Antibody variants against the molybdopterin synthase sulfur carrier subunit

The target was the molybdopterin synthase sulfur carrier subunit from Piscirickettsiaceae: MLNVLYFASFREVLGQAEEQLAAEYQTVNELLEALAQRGETWQQALRDNQNLQIAVNHDVAQRETTIKAGDEIAFFPPVTGG

The starting antibody Fv, numbered sequentially along each chain, was: VH: QVQLQESGPGLVKPSETLSLTCTVSGFSSFLAEDHWVRQAPGKGLEWLGVIDFFGSRYYNTPFTSRLTISVDTSKNQFSLKLSSVTAADTAVYYCARVASSTSFHWGQGTLVTVSS VL: EIVLTQSPDFQSVTPKEKVTITCRASQSVGTVLHWYQQKPDQSPKLLIKHVSTLLSGIPSRFSGSGSGTDFTLTINSLEAEDAATYYCQQTYSTLFTFGQGTKLEIK

In silico complex, binder last:
């Protein structure tokens, strides 16, 4: 199982804070494509969002980052100059 | 070894504002979320709300008009203010911080009594 | 808001018996449901995350099952130190909620 976490405005837009998914994806990008199949809201918020930030197991990650069962994947907006 | 400690007055008069601070030590995750939970004597756990790393706040529905959660990152602290308290707000108040890969890290709890 | 309803509210149990506690959600939470143990005058302690994953140091007599709306915590051979109140919690929704609790006492 993968643990997928949504932060900030993504919670409101996507309607949930966390979900578990079967570990059927080799990269974050494959996960994003699967989520995009849910509909336009998911496509725009995540897959097609050029500002999307990603972490895997607490480390900042990229769409090409490999993932495996037990991984935690977080999606969040850019942290702008505080 | 994240440690959380609640602090603040143990007695608050009716109609006043309950104010608590949680001090966090031993923390290193940048995606942490800070929660307040309370437990009235002899009752169950009641989730009050959360503030995330980005400053977004989500409050349990009965508290949306009375509750404020805030963060002071320079002191590694977050706080609770609950306005217009009544005896029904007497409870043990817990702070908690959720680390991204782990469960809640809970404080020890502090009893706040609302009484004249 | 997702309401979690536990059953039973209270149970008095003889050591070594099997105990089953249920948690029902008012709408699906998938598998994003957790179980806590709270002993008198202590902070709650997480036992099981995501339905069935025991945290480190939790005895193997504890187990969890379920998905969607119906969940179960099981203690296969109750020990005296298991006397506590048990809570389910969902973190699926933006607004987290706890069940009302199940108090276990030892005869």
């Amino acid at each position: 199982m993968l643990n997928v976490l949504y932060f900030a405005s993504f919670r409101e837009v996507l309607g949930q804070a966390e979900e578990q998914l079967a570990a059927e994806y080799q990269t974050v990008n494959e996960l994003l494509e699967a989520l995009a199949q849910r509909g336009e809201t998911w496509q725009q918020a995540l897959r097609d969002n050029q500002n999307l930030q990603i972490a895997v197991n607490h480390d900042v990650a990229q769409r090409e980052t490999t993932i495996k069962a037990g991984d935690e994947i977080a999606f969040f907006p850019p942290v702008t100059g505080g | 070894q994240v440690q959380l400690q609640e602090s603040g007055p143990g007695l608050v008069k009716p109609s006043e504002t309950l104010s608590l601070t949680c001090t966090v030590s031993g923390f290193s995750s940048f995606l942490a979320e800070d929660h307040w939970v309370r437990q009235a004597p002899g009752k169950g756990l009641e989730w009050l709300g959360v503030i995330d790393f980005f400053g977004s706040r989500y409050y349990n529905t009965p508290f949306t008009s009375r509750l404020t959660i805030s963060v002071d990152t320079s002191k590694n602290q977050f706080s609770l203010k609950l306005s217009s308290v009544t005896a029904a707000d007497t409870a043990v108040y817990y702070c908690a911080r959720v680390a991204s890969s782990t469960s809640f890290h809970w404080g020890q709890g502090t009893l706040v009594t609302v009484s004249s | 808001e997702i309401v979690l309803t536990q059953s039973p509210d209270f149970q008095s149990v003889t050591p070594k018996e099997k105990v089953t506690i249920t948690c029902r959600a008012s709408q699906s939470v998938g598998t994003v449901l957790h179980w806590y143990q709270q002993k008198p005058d202590q902070s709650p302690k997480l036992l099981i995350k995501h339905v069935s994953t025991l945290l480190s140091g939790i005895p193997s007599r504890f187990s969890g099952s379920g998905s969607g709306t119906d969940f179960t915590l099981t203690i296969n051979s109750l020990e005296a130190e298991d006397a506590a109140t048990y809570y389910c919690q969902q973190t699926y929704s933006t607004l987290f909620t706890f069940g009302q609790g199940t108090k276990l006492e030892i005869k």

Every structure and outcome described here was predicted by a model, and none was measured in an experiment.

We begin with heavy-chain D52M in CDR-H2, which was computed to be neutral. Asp52 had hydrogen-bonded to the backbone of target Ala8, whereas methionine only grazed target Phe7. The pose shifted, and nearby heavy-chain residues traded contacts with target Phe76 and Val79 for others with Phe7, His58 and Ala74, perhaps offsetting the lost bond. The starting design remained the template, the best design so far.

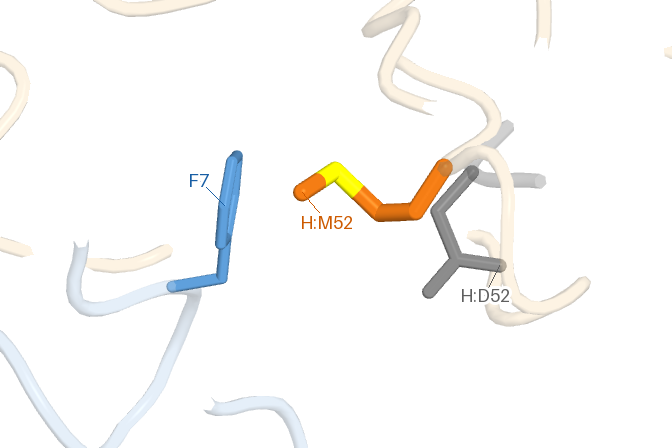
Heavy-chain D52M near target Phe7, with the old binder laid onto the new pose, the old side chain gray, the new one orange and the target blue. In every panel, a dashed line is a polar contact in that particular model; the description keeps to bonds found in a majority of the models.

Light-chain S93V in CDR-L3 made no appreciable predicted difference and was not kept. Serine had only brushed target Ala17, and valine brushed Gly15 and Ala17, probably too lightly for its added hydrophobic surface to matter.

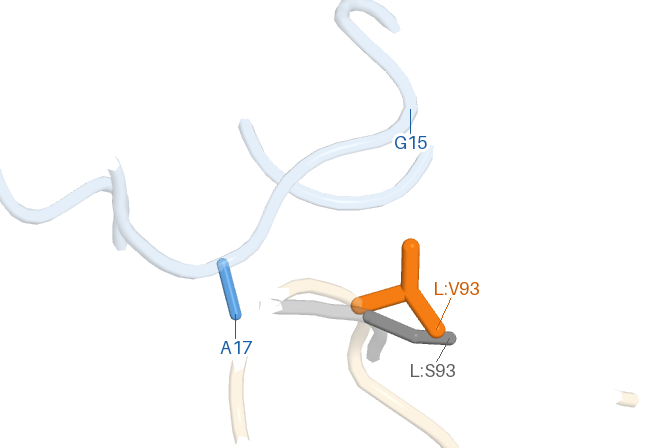
Light-chain S93V beside target Gly15 and Ala17.

Next door, light-chain T94V was also computed to be neutral. Threonine had skimmed target Arg11, Gln16 and Ala17. The similarly shaped valine rested against Arg11, and heavy-chain Phe30 reached target Val60, but the extra packing brought no evident benefit, and the template stood.

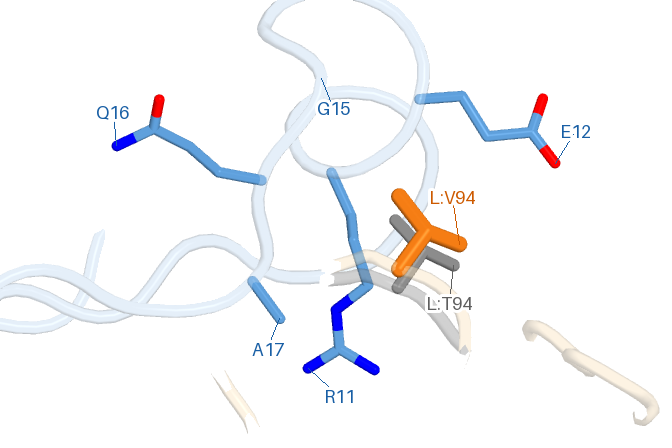
Light-chain T94V among target Arg11, Gln16 and Ala17.

For light-chain T91N, in the same loop, the predicted effect was negligible. Both threonine and asparagine hydrogen-bonded to target Glu18, so one small polar side chain apparently stood in for another. Thr91 stayed.

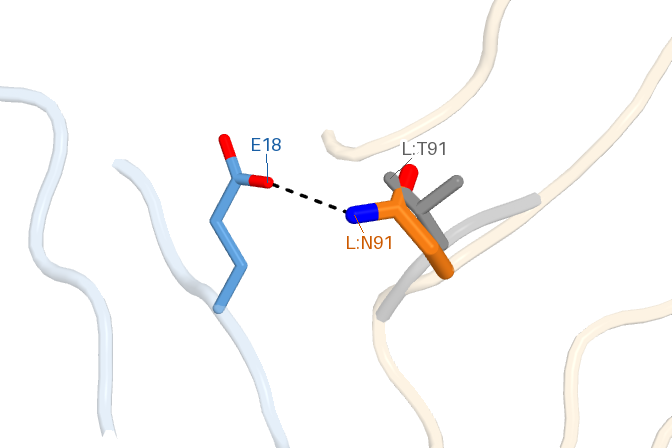
Light-chain T91N next to target Glu18.

Heavy-chain L31Y in CDR-H1 was computed to be unfavorable. Leucine had lain against Phe7 and Phe76, aromatic residues on the target's strands. The tyrosine variant could not be placed reliably, so we can only infer that a larger ring with a polar tip suited this hydrophobic patch poorly. Leucine was retained.

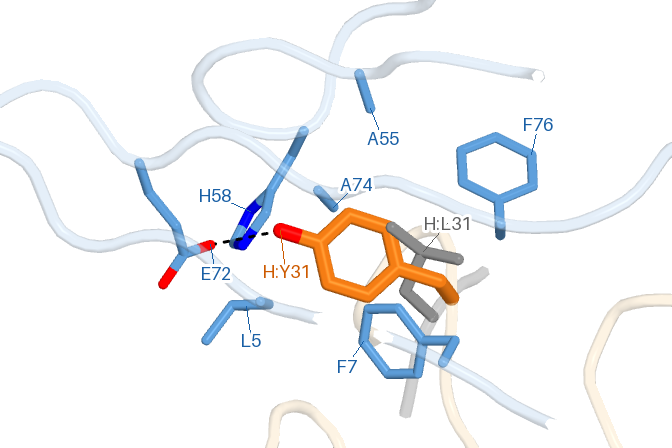
Heavy-chain L31Y with target residues including Phe7, Ala74 and Phe76.

With light-chain Y92S in CDR-L3, the predicted effect was positive. Tyrosine had packed against and hydrogen-bonded to target Gln16, while its backbone bonded to that of Ala17. Serine gave up Gln16 but extended the backbone pairing to target Glu18, although light-chain Thr91 lost its own bond to that residue. The smaller side chain may have let the main chains align more closely. This variant became the template.

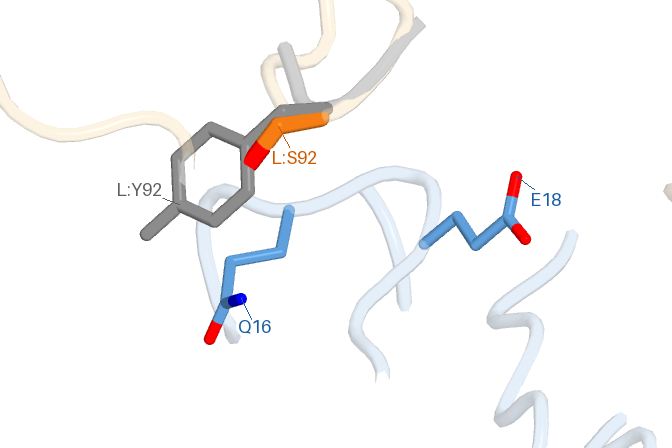
Light-chain Y92S beside target Gln16 and Glu18.

Heavy-chain Y58F in CDR-H2 was computed to be favorable and was carried forward too. Removing the hydroxyl cost hydrogen bonds to target Glu12 and the Ala8 backbone, yet the ring still leaned on the helical Arg11 and Glu12, and light-chain Phe96 gained contact with target Ala17. A polar group must shed water to enter an interface, and these bonds may not have repaid that cost.

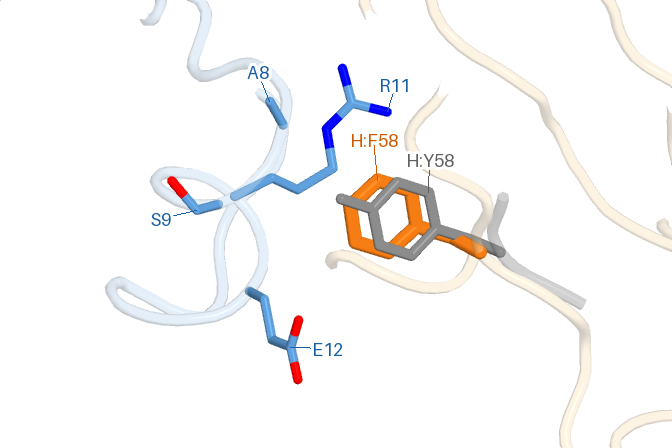
Heavy-chain Y58F near target Ala8, Arg11 and Glu12.

Back in CDR-L3, light-chain S92L had a strongly negative predicted effect. Where serine had paired its backbone with target Ala17 and Glu18, leucine yielded no dependable binding geometry. Size alone seems an incomplete explanation, since tyrosine had been accommodated here; leucine's branched, nonpolar shape may have interfered with the pairing. Ser92 stayed.

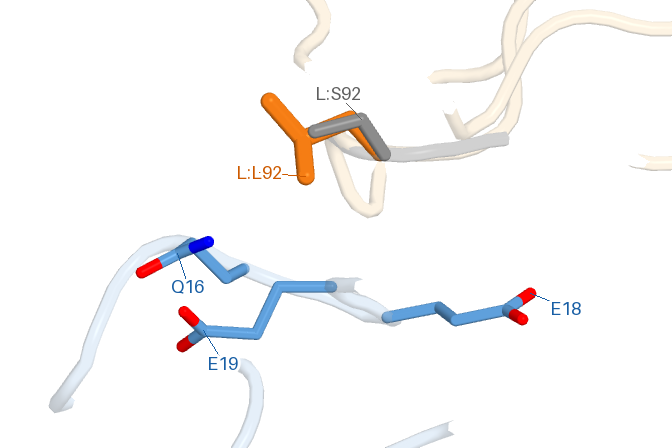
Light-chain S92L, laid onto the earlier design's pose, with target Gln16, Glu18 and Glu19.

Heavy-chain S29L in CDR-H1 left the prediction essentially unchanged and was set aside. In the template, serine hydrogen-bonded to target His58. Leucine found no consistent partner, and heavy-chain Ser100 also stopped packing against His58, which suggested that these particular contacts contributed little.

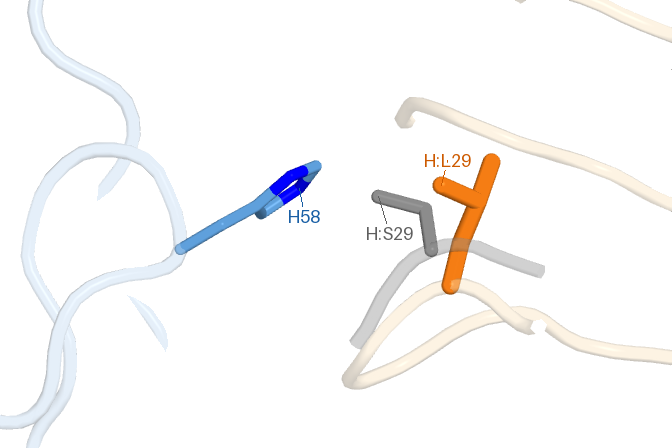
Heavy-chain S29L near target His58.

The mutation F54Y in heavy-chain CDR-H2 was computed to be neutral. Phenylalanine had touched target Phe7, Ala8, Phe76, Pro77 and Val79. Tyrosine let go of the aromatic residues and hydrogen-bonded to the backbone of target Pro78. Meanwhile heavy-chain Phe53 took over Phe7 and Phe76, plausibly evening out the exchange. The template kept Phe54.

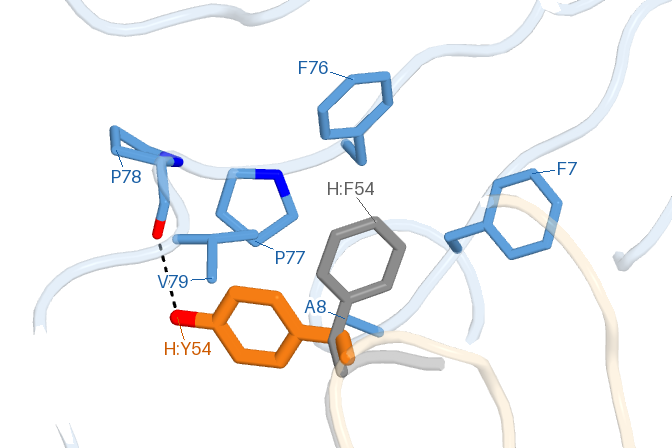
Heavy-chain F54Y among target Phe7, Ala8, Phe76, Pro77, Pro78 and Val79.

For heavy-chain D52I, the predicted effect was strongly negative, and the variant was dropped. Aspartate had bonded to the backbone of target Ala8, which an isoleucine side chain cannot do, and no trustworthy pose emerged. Because methionine had lost that bond without penalty on the earlier template, isoleucine's stiff, branched shape may have been the greater problem.

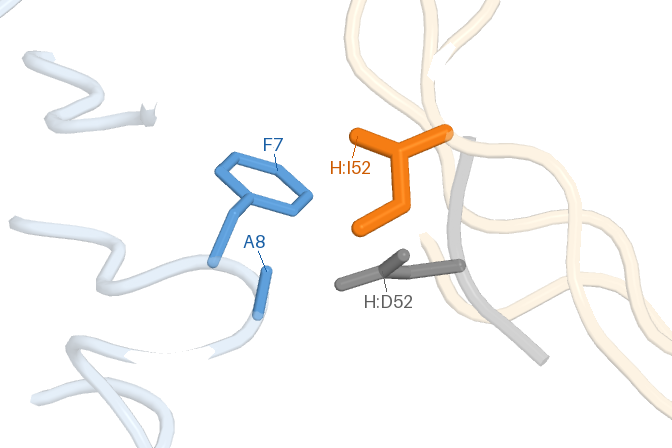
Heavy-chain D52I beside target Phe7 and Ala8.

Heavy-chain D52L was likewise computed to be highly unfavorable. It too removed the side chain that bonded to target Ala8 and left the antibody's placement uncertain. Taken together, the substitutions suggested that flexible methionine could adapt through a shift in pose, while branched hydrophobic residues could not. Asp52 remained.

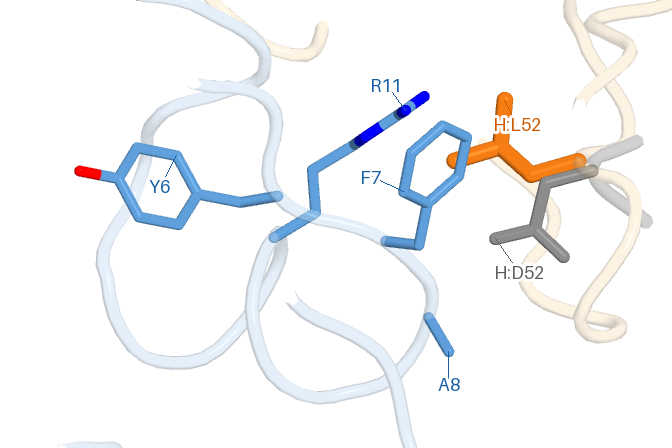
Heavy-chain D52L, laid onto the earlier design's pose, with target Tyr6, Phe7, Ala8 and Arg11.

A large negative effect was predicted for heavy-chain F58Q. Glutamine hydrogen-bonded to target Glu12 but lost the ring's packing against Arg11 and Glu12, and a new contact between light-chain Thr94 and target Gly15 did not compensate. Charged residues also have hydrocarbon stems, and covering these, as both tyrosine and phenylalanine could, seemed to matter more than a hydrogen bond. Phe58 was kept.

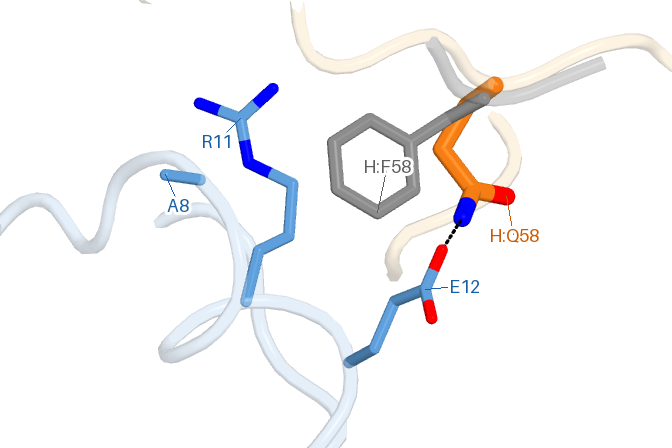
Heavy-chain F58Q near target Ala8, Arg11 and Glu12.

In CDR-H3, heavy-chain S101G was computed to be favorable and entered the template. Serine had hydrogen-bonded to target Glu72 through both backbone and side chain, while glycine only skirted His58 and Glu72. Heavy-chain Ser29 also lost its bond to target His58, and heavy-chain Phe54 its contact with target Ala8. These losses did not explain the gain, though glycine may have relaxed the loop.

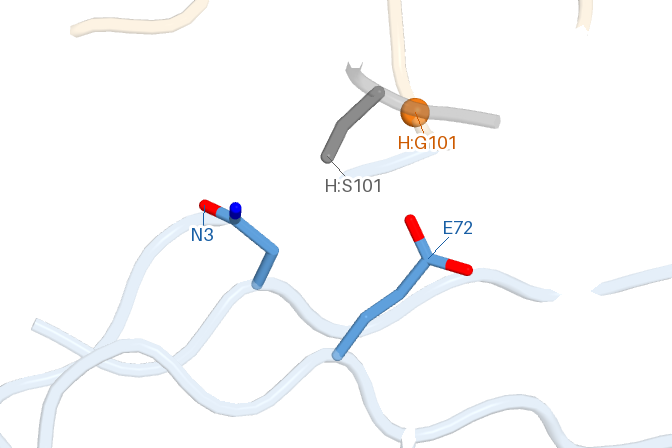
Heavy-chain S101G with target Asn3 and Glu72.

Light-chain T91P had a neutral predicted effect. By now threonine made only glancing contact with target Ala17 and Glu18, and proline did the same. As with asparagine earlier, the position appeared tolerant, and the template was unchanged.

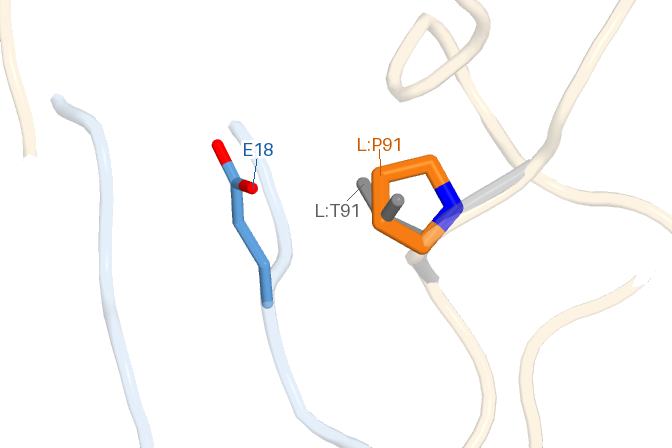
Light-chain T91P next to target Glu18.

In CDR-L1, light-chain T31L was computed to be unfavorable and was not adopted. Threonine's hydrogen bond to Gln20, on a target strand, gave way to simple packing. Elsewhere, heavy-chain Phe54 gained target Ala8 and Val79, while heavy-chain Asp52 lost contact with target Phe7. The glutamine's amide was probably better served by a small polar partner.

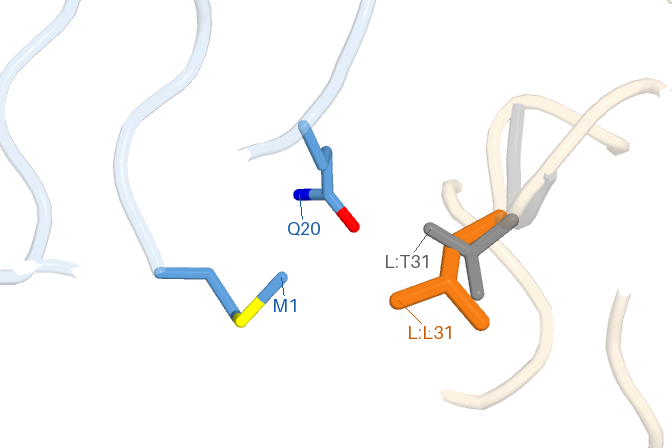
Light-chain T31L beside target Met1 and Gln20.

For light-chain H50Q in CDR-L2, the predicted effect was negative. Histidine had hydrogen-bonded to target Glu18 and lain against Glu18 and Gln20. Glutamine bonded to target Asn3, Glu18 and Gln20 but no longer packed against Glu18. Among other changes, light-chain Thr91 regained its bond to Glu18, while heavy-chain Phe30 and Asp52 lost target Val60 and Phe7, respectively. The flat ring may have offered a fit that added hydrogen bonds could not replace, and His50 stayed.

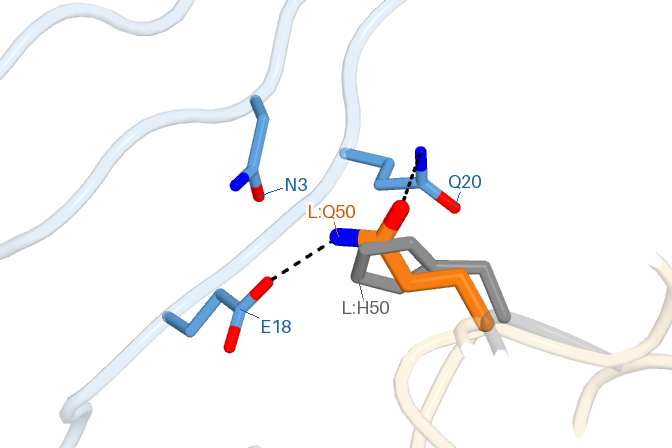
Light-chain H50Q among target Asn3, Glu18 and Gln20.

The best design overall combined light-chain Y92S with heavy-chain Y58F and S101G. It was computed to be far more favorable than the start, and its interface was modelled with confidence.

Its sequence was: VH: QVQLQESGPGLVKPSETLSLTCTVSGFSSFLAEDHWVRQAPGKGLEWLGVIDFFGSRFYNTPFTSRLTISVDTSKNQFSLKLSSVTAADTAVYYCARVASGTSFHWGQGTLVTVSS VL: EIVLTQSPDFQSVTPKEKVTITCRASQSVGTVLHWYQQKPDQSPKLLIKHVSTLLSGIPSRFSGSGSGTDFTLTINSLEAEDAATYYCQQTSSTLFTFGQGTKLEIK

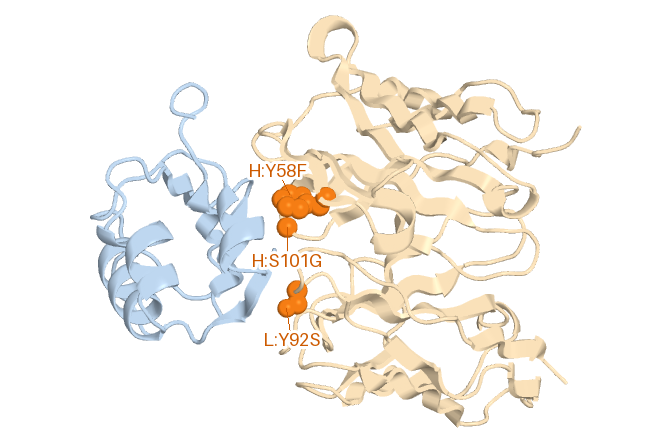
The whole final complex, with the target pale blue, the antibody pale orange and the side chains that differ from the start as orange spheres.

So what did this target want from a binder? The predictions favored hydrophobic cover for target Phe7 and Phe76, supplied by heavy-chain Phe30, Leu31 and Phe54, with tyrosine acceptable at 54. Against target Arg11 and Glu12 they favored an aromatic ring at heavy-chain 58, preferably phenylalanine. Heavy-chain Asp52 bonded to the target's Ala8 backbone, and glycine was preferred to serine at heavy-chain 101. Heavy-chain Glu33 formed a salt bridge with target Arg11, although, like Phe30, it was never varied.

Along target Ala17 to Gln20, the predictions favored light-chain Ser92 for backbone pairing, a small polar residue such as threonine at light-chain 31, and the histidine ring at light-chain 50. Light-chain 91, 93 and 94 and heavy-chain 29 tolerated the mutations tried. The predictions argued against branched hydrophobic residues at heavy-chain 52 and light-chain 31 and 92, against tyrosine at heavy-chain 31, and against trading a well-packed ring for glutamine's hydrogen bonds.